Q: What is the target?

A: EYG25_03725, an archaeal UPF0235 protein, or possibly one domain of it.

Q: Here is its sequence: MAGAALQAIEGGTLLTLRVAPGASRDALGEFNEWRGALAVRVSTPASSGRANRALLKLLERELRLEPGSAELLCGHRSRSKQVRLPLPYDEATNRLAEALR

And here is the starting 84-residue minibinder: SLERARRRALRLVQEVLAKYDEVDETDAQVLRRLRDEAGGDREVAAFLERLAGLDSRGSYRAFMAVRSESMYRRIERVAERLLQ

In silico complex, binder last:
């Protein structure tokens, strides 16, 4: 199910996210089948540049990516975001599944 | 067929969810909009109310478990009205 948030693309894997507001801390959430997106909670407003940087850092930590290697492709001012992960699809799937256990 | 009706209803409900994403509504809040739009269709309204009381995973699973082609077609029409 979490693999449905991932799509192979040129240069890596696309991760589709939906950011939930009002969290006390940043954390990965569960896959949301209605939206085809991984829920992510952040403590800062989802539409700020600081929130976007915090989101990318969370993903890099949780998925064991090189710092600065995740890229926000769209949704800079939206709760619905798409991020490029610098991983082949199968590896991204494995790491995401591990992080969500 | 049941499967085709399910896919069409799901697609339209997902479009309604996307429409109200810009106003920060939760999945439950949007399902309640669909319930209100169902109006006098008591069966559909009661179903949508039940879905709105579940978390997103539970409501999706319950939606996908419907065994009535007629129910899906009625939900599709409700969603179409909200998209107009």
């Amino acid at each position: 199910m979490a693999g449905a948030a991932l799509q192979a693309i040129e240069g890596g894997t696309l991760l589709t996210l939906r950011v939930a507001p009002g969290a006390s801390r940043d954390a990965l959430g569960e896959f949301n089948e209605w939206r085809g997106a991984l829920a992510v909670r952040v403590s800062t407003p989802a539409s700020s540049g600081r929130a976007n940087r915090a989101l990318l850092k969370l993903l890099e930590r949780e998925l064991r990516l090189e710092p600065g290697s995740a890229e926000l492709l769209c949704g800079h001012r939206s709760r619905s975001k798409q991020v490029r992960l610098p991983l082949p699809y199968d590896e991204a799937t494995n790491r995401l599944a591990e992080a969500l256990r | 067929s049941l499967e085709r009706a399910r896919r069409r209803a799901l697609r339209l409900v997902q479009e309604v969810l996307a429409k109200y994403d810009e106003v920060d509504e939760t999945d439950a809040q949007v399902l309640r909009r669909l319930r209100d739009e169902a109006g006098g269709d008591r069966e559909v309204a009661a179903f949508l109310e039940r879905l709105a009381g579940l978390d997103s995973r539970g409501s999706y699973r319950a939606f996908m478990a419907v065994r009535s082609e007629s129910m899906y077609r009625r939900i599709e029409r409700v969603a179409e009205r909200l998209l107009q």

Where is the site?

A: It spans target loop residues E33, W34, R35, S78 and R79, and strand residues including R18 and S80. All mutations are in the binder. The structures and outcomes here come from computation, not measurement.

Q: In what direction, if any, would L17Q move binding?

A: Downward, by prediction. In helix 1, L17 lies against target W34 and R35, and its backbone hydrogen-bonds to R35. Glutamine keeps the packing but loses that bond, and probably suits the tryptophan ring less well. The starting binder remains the best design so far.

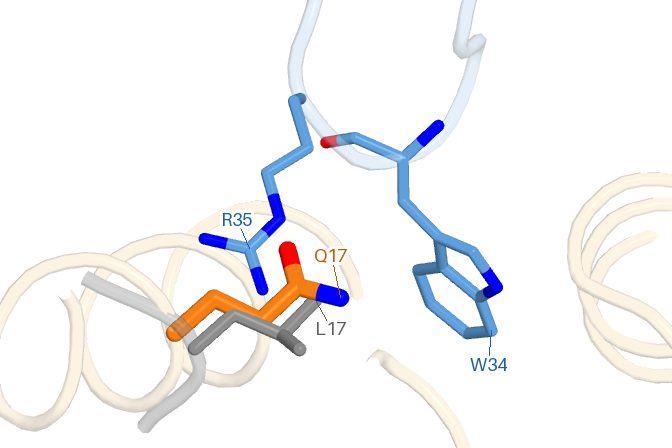
L17Q beside target W34 and R35, with the old side chain gray, the new one orange and target residues blue. Dashes in these pictures mark polar contacts in a single prediction; the discussion ignores those that don't recur across predictions.

Q: Suppose S56P is introduced. What happens to binding?

A: Predicted binding decreases sharply. The backbone of S56, in helix 4, hydrogen-bonds to target W34, whereas proline hardly reaches it. The pose shifts, and hydrogen bonds to target S80 and R18 disappear. Proline's rigid ring may distort this helix.

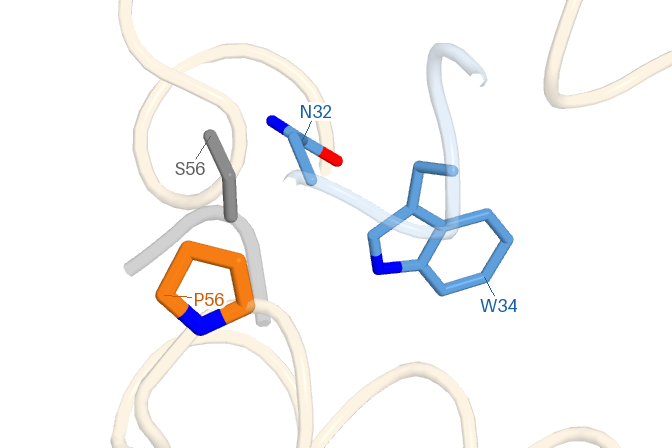
S56P with target N32 and W34.

Q: Is it true that S59Q+M71L would leave binding unaffected?

A: No, predicted binding rises. Like serine, Q59 in helix 4 hydrogen-bonds to and rests against target W34, while position 71 has no lasting target contact. Elsewhere, binder D21 gains packing against target R18 and R79, though other contacts go. This pair alone cannot apportion the credit; both mutations enter the best design so far.

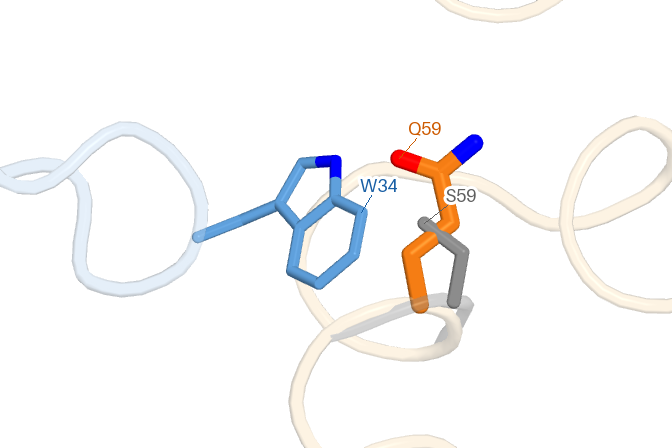
S59Q near target W34, with the old binder laid onto the new pose.

Q: True or false: Q59I would boost affinity.

A: False; predicted affinity stays about level. Isoleucine gives up the hydrogen bond to target W34 but still lies against it, suggesting that nonpolar contact can stand in for that bond. Q59 stays.

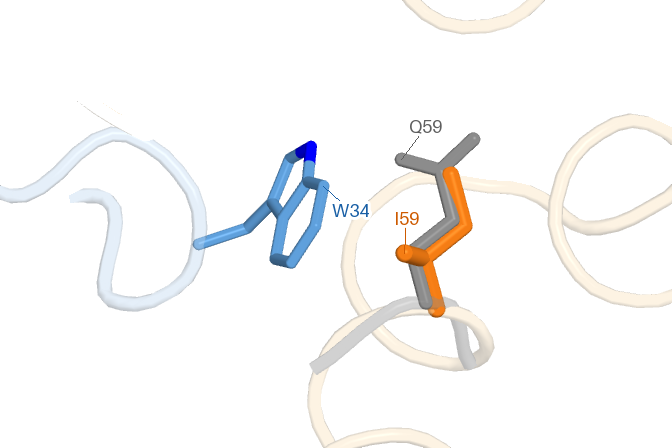
Q59I beside target W34.

Q: Which way, if any, would Q14F move binding?

A: Steeply downward, in the prediction. Q14, in helix 1, hydrogen-bonds to the backbone of target E33 and W34 and touches R35. Phenylalanine cannot make those bonds and may crowd the loop, but no reliable pose emerges to confirm this.

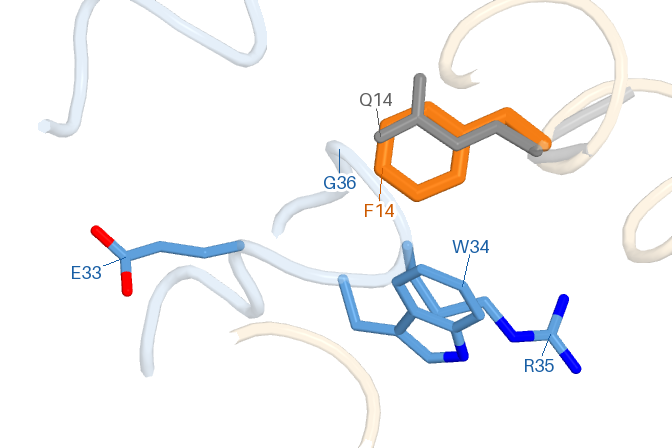
Q14F laid onto the earlier design's pose, with target E33, W34, R35 and G36.

Q: What happens to binding with L10F?

A: Predicted binding decreases greatly. Both side chains touch target W34 from helix 1, but with phenylalanine, binder Q14 and L17 lose their contacts with target R35. The larger ring may displace its neighbors.

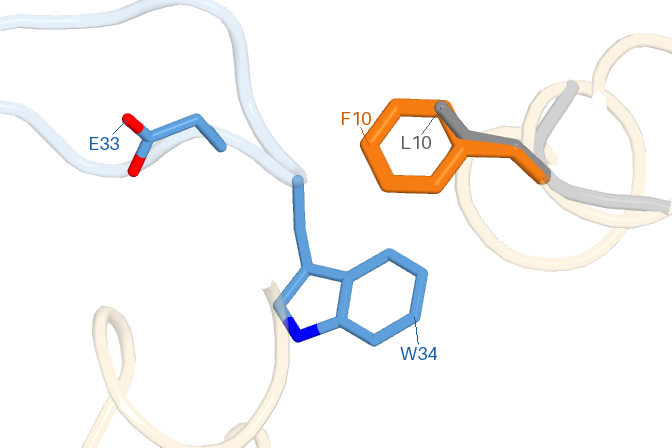
L10F near target E33 and W34, with the old binder laid onto the new pose.

Q: Would D21S leave binding unaffected?

A: No, binding is predicted to drop a long way. D21, in helix 1, forms salt bridges with target R18, R35 and R79 and a hydrogen bond with S80. Serine manages only hydrogen bonds to R18 and R35. This positively charged cluster probably needs a negative partner.

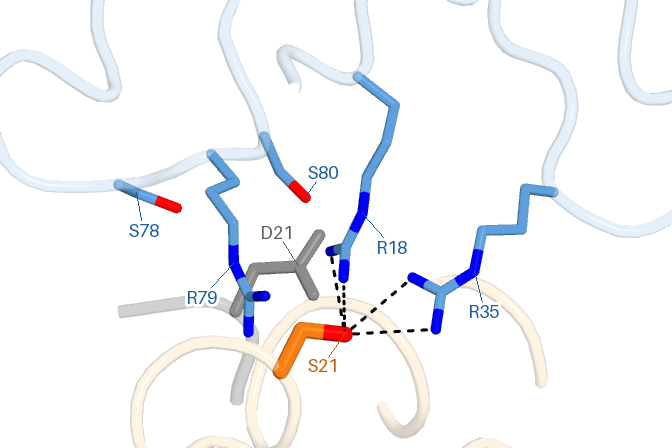
D21S among target R18, R35, S78, R79 and S80.

Q: True or false: L71M would raise affinity.

A: False; computed affinity is about the same. Neither residue at this helix 5 position keeps contact with the target. Since undoing M71L changes little, S59Q probably supplied the earlier gain. L71 stays.

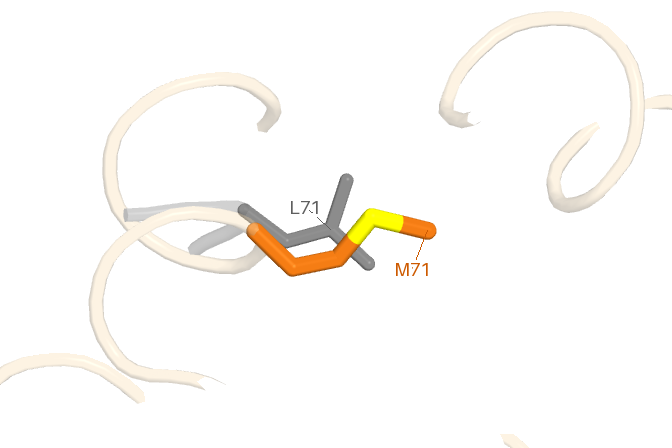
L71M, with no target residue close enough to draw.

Q: In what direction would D27E move binding, if at all?

A: Upward, by prediction. D27, in helix 2, forms a salt bridge with target R35. Glutamate keeps it and also lies against the arginine, probably thanks to its extra methylene. Although binder D21 loses some packing, E27 joins the best design so far.

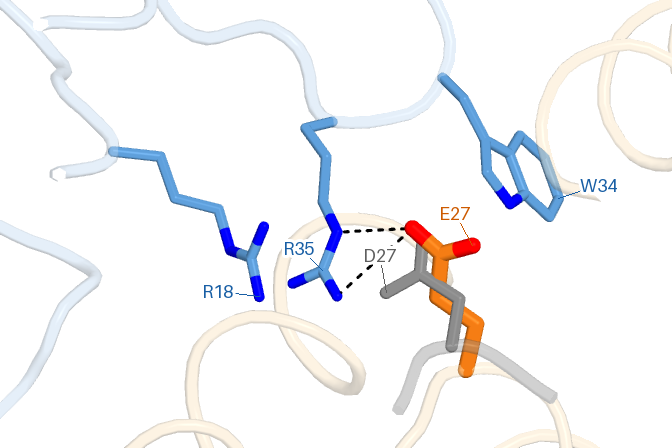
D27E with target R18, W34 and R35.

Q: Suppose R33L goes in. What happens?

A: Predicted binding decreases. Binder position 33, in helix 2, has no persistent target contact with either side chain, so the contacts do not explain this loss.

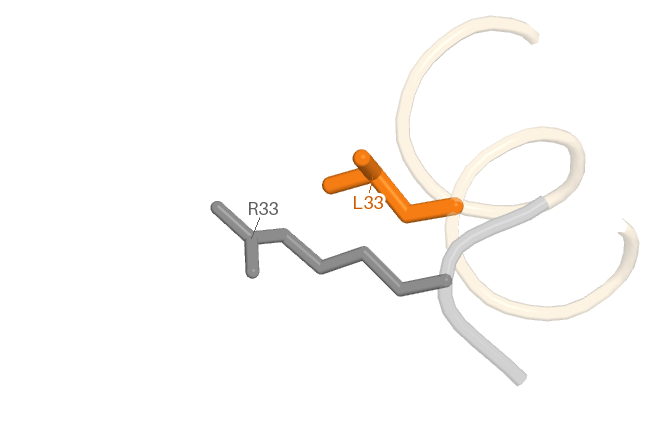
R33L, with no target residue near enough to show.

Q: Is it true that L17V would make no difference?

A: No, predicted binding drops substantially. Leucine touches target W34 and R35, while the shorter valine touches only R35. Binder D21 also loses its salt bridge to target R79. Being nonpolar seems insufficient here without leucine's reach.

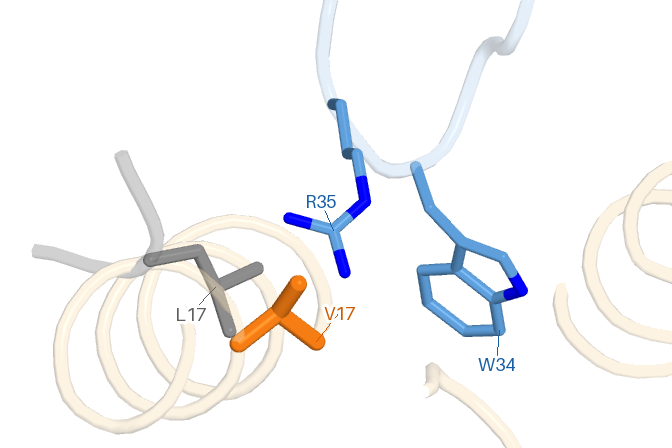
L17V beside target W34 and R35.

Q: True or false: Q14K would strengthen binding.

A: False; predicted affinity falls heavily. Lysine still touches target W34 but loses glutamine's hydrogen bonds to the E33 and W34 backbone, and the pose shifts. Together with Q14F, this suggests that the loop favors glutamine's amide.

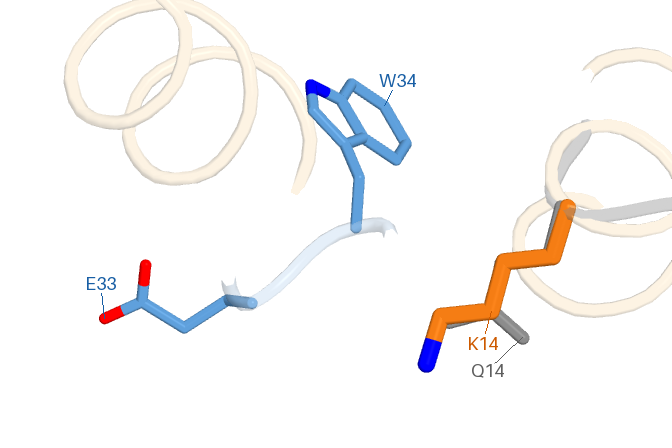
Q14K near target E33 and W34, with the old binder laid onto the new pose.

Q: Where would L51R+Q59N move binding?

A: Downward, in the prediction. L51, in helix 3, rests against target W34, but arginine makes no stable contact. N59 touches W34 without glutamine's hydrogen bond. Q59I tolerated losing that bond, so reduced packing is a likelier cause, though neither mutation is isolated.

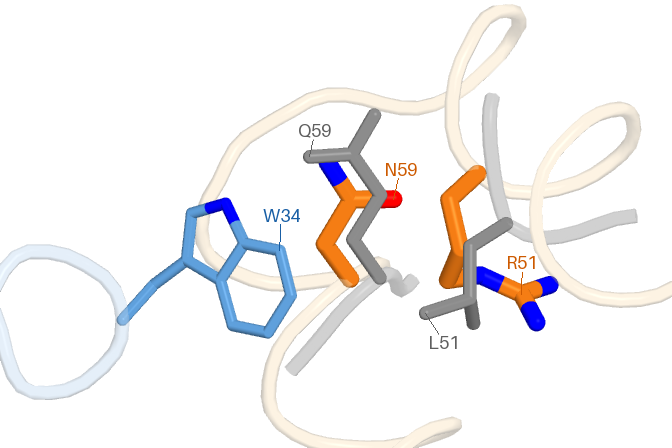
L51R+Q59N around target W34.

Q: What happens to binding if Y60F is introduced?

A: Predicted binding decreases sharply. Both rings lie against target E33 and W34 from helix 4. Elsewhere, binder L17 loses contact with target R35, and binder D21 its hydrogen bond to target S80. The hydroxyl seems to matter, but its local contacts do not show why.

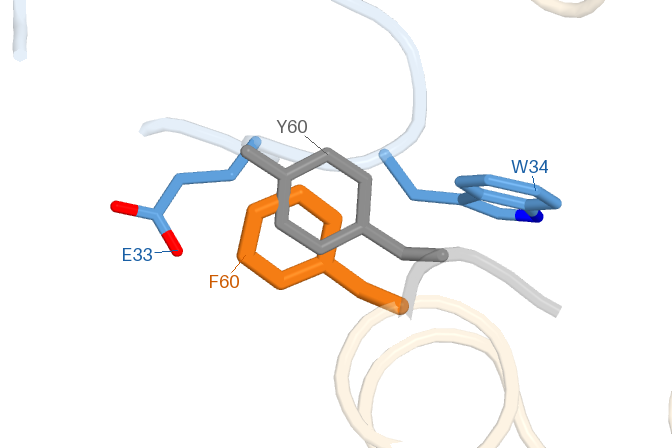
Y60F beside target E33 and W34.

Q: Would D21E+E27D leave binding as it is?

A: No, predicted binding drops. E21 keeps salt bridges to target R18 and R35 but loses the one to R79, along with the S80 contacts. D27 keeps its bridge to R35 without the packing. Since E27D reverses an earlier gain, the effect of D21E alone is uncertain.

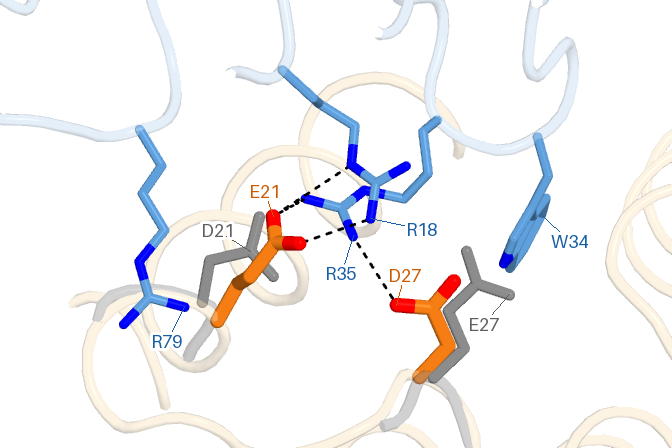
D21E+E27D with target R18, W34, R35 and R79, the old binder laid onto the new pose.

Q: True or false: D21P+Y60W would boost affinity.

A: False; predicted affinity falls greatly, and no dependable pose is found. Proline removes the charge facing the target arginines and could disrupt helix 1, while tryptophan adds bulk where tyrosine met target E33 and W34. Either or both could be responsible.

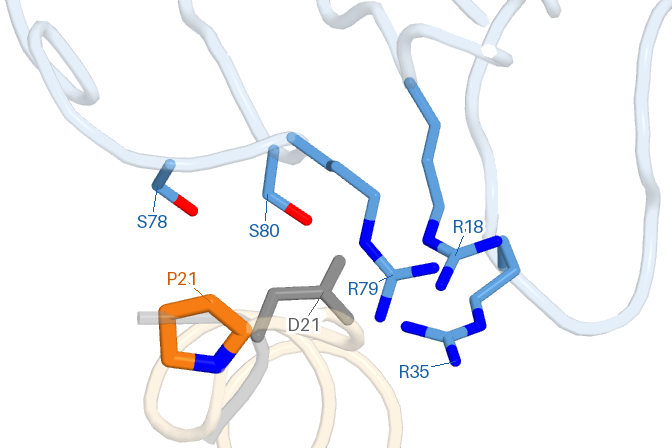
D21P laid onto the earlier design's pose, with target R18, R35, S78, R79 and S80.

Q: In what direction, if any, would L51M+Q59S move binding?

A: Far downward, by prediction. M51 loses leucine's contact with target W34, and S59 keeps the hydrogen bond to W34 but not the packing. Binder Q14 and L17 also lose contact with target R35. A looser enclosure of the tryptophan is plausible, though the mutations cannot be separated.

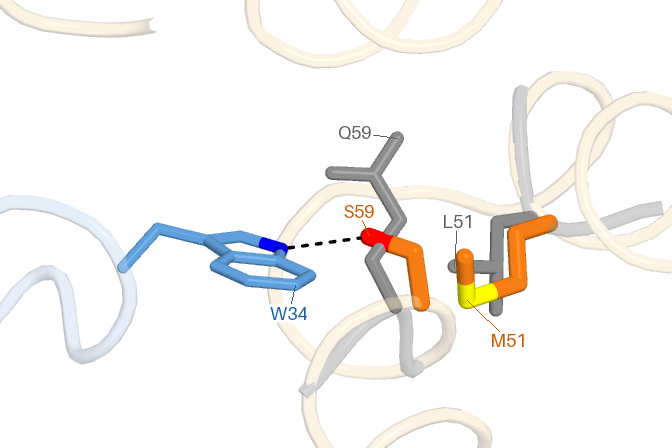
L51M+Q59S near target W34, with the old binder laid onto the new pose.

Q: Suppose L17K is introduced. What then?

A: Predicted binding decreases greatly. Lysine touches target W34 and hydrogen-bonds to its backbone, but loses leucine's contact with R35, while binder Q14 loses its own bond to W34. A positive charge probably sits poorly beside that arginine.

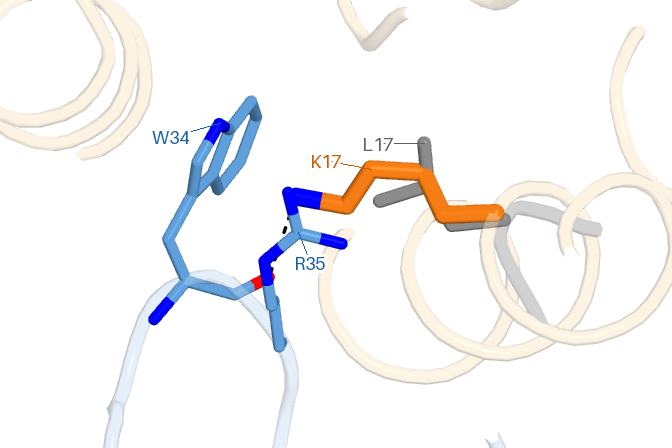
L17K beside target W34 and R35.

Q: Is it true that A18F would leave binding unaffected?

A: No, predicted binding rises. Binder A18, in helix 1, only grazes target R35, S78 and S80. Phenylalanine spreads over target T16, C74, S80, K81 and Q82, and binder D21 gains a hydrogen bond to the S80 backbone. The ring probably helps by covering strand surface that alanine left open, and it is kept.

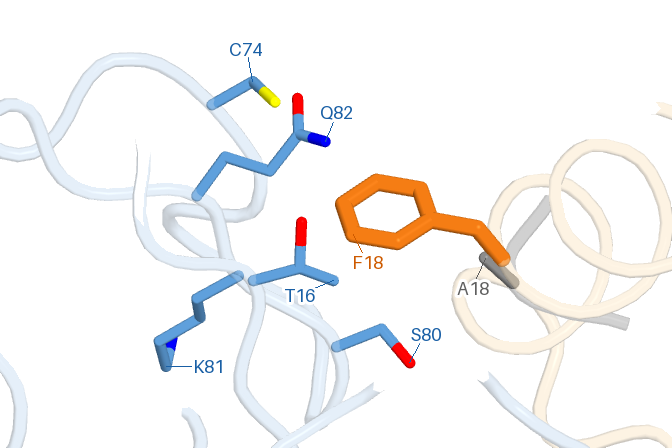
A18F against target T16, C74, S80, K81 and Q82.

Q: Which design is best overall?

A: The one carrying A18F+D27E+S59Q+M71L. It is predicted to bind far better than the start, with a confidently modelled interface. Its sequence is: SLERARRRALRLVQEVLFKYDEVDETEAQVLRRLRDEAGGDREVAAFLERLAGLDSRGQYRAFMAVRSESLYRRIERVAERLLQ

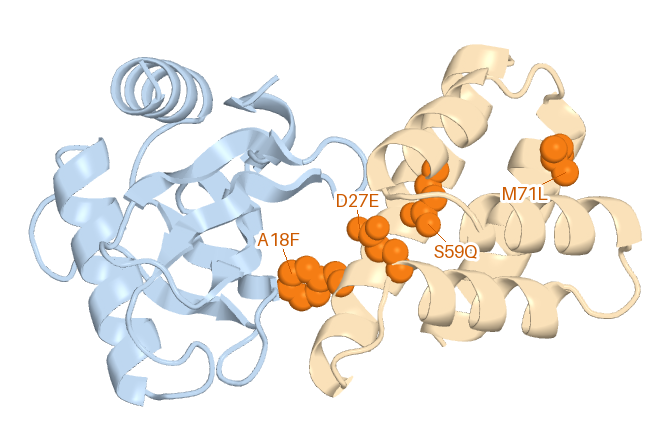
The final complex, with the target pale blue, the binder pale orange and side chains that differ from the start as orange spheres.

Q: What does this target want from a binder?

A: The predictions favor a close enclosure of target W34, built from binder L10, V13, L17, L31, L51, Y60 and F63. Leucine is preferred at 10 and 17, and tyrosine at 60. Position 59 accepts glutamine or isoleucine, while glutamine at 14 hydrogen-bonds to the target loop's backbone.

They also favor acids facing the target arginines: aspartate at binder 21, by target R18 and S80, and glutamate at binder 27, along target R35. An aromatic ring at binder 18 extends the interface onto the strands.

They disfavor proline at binder 56, phenylalanine at 10 or 60, phenylalanine or lysine at 14, shorter, polar or positive side chains at 17, and loss of the charge at 21. Even away from the interface, they prefer arginine to leucine at binder 33.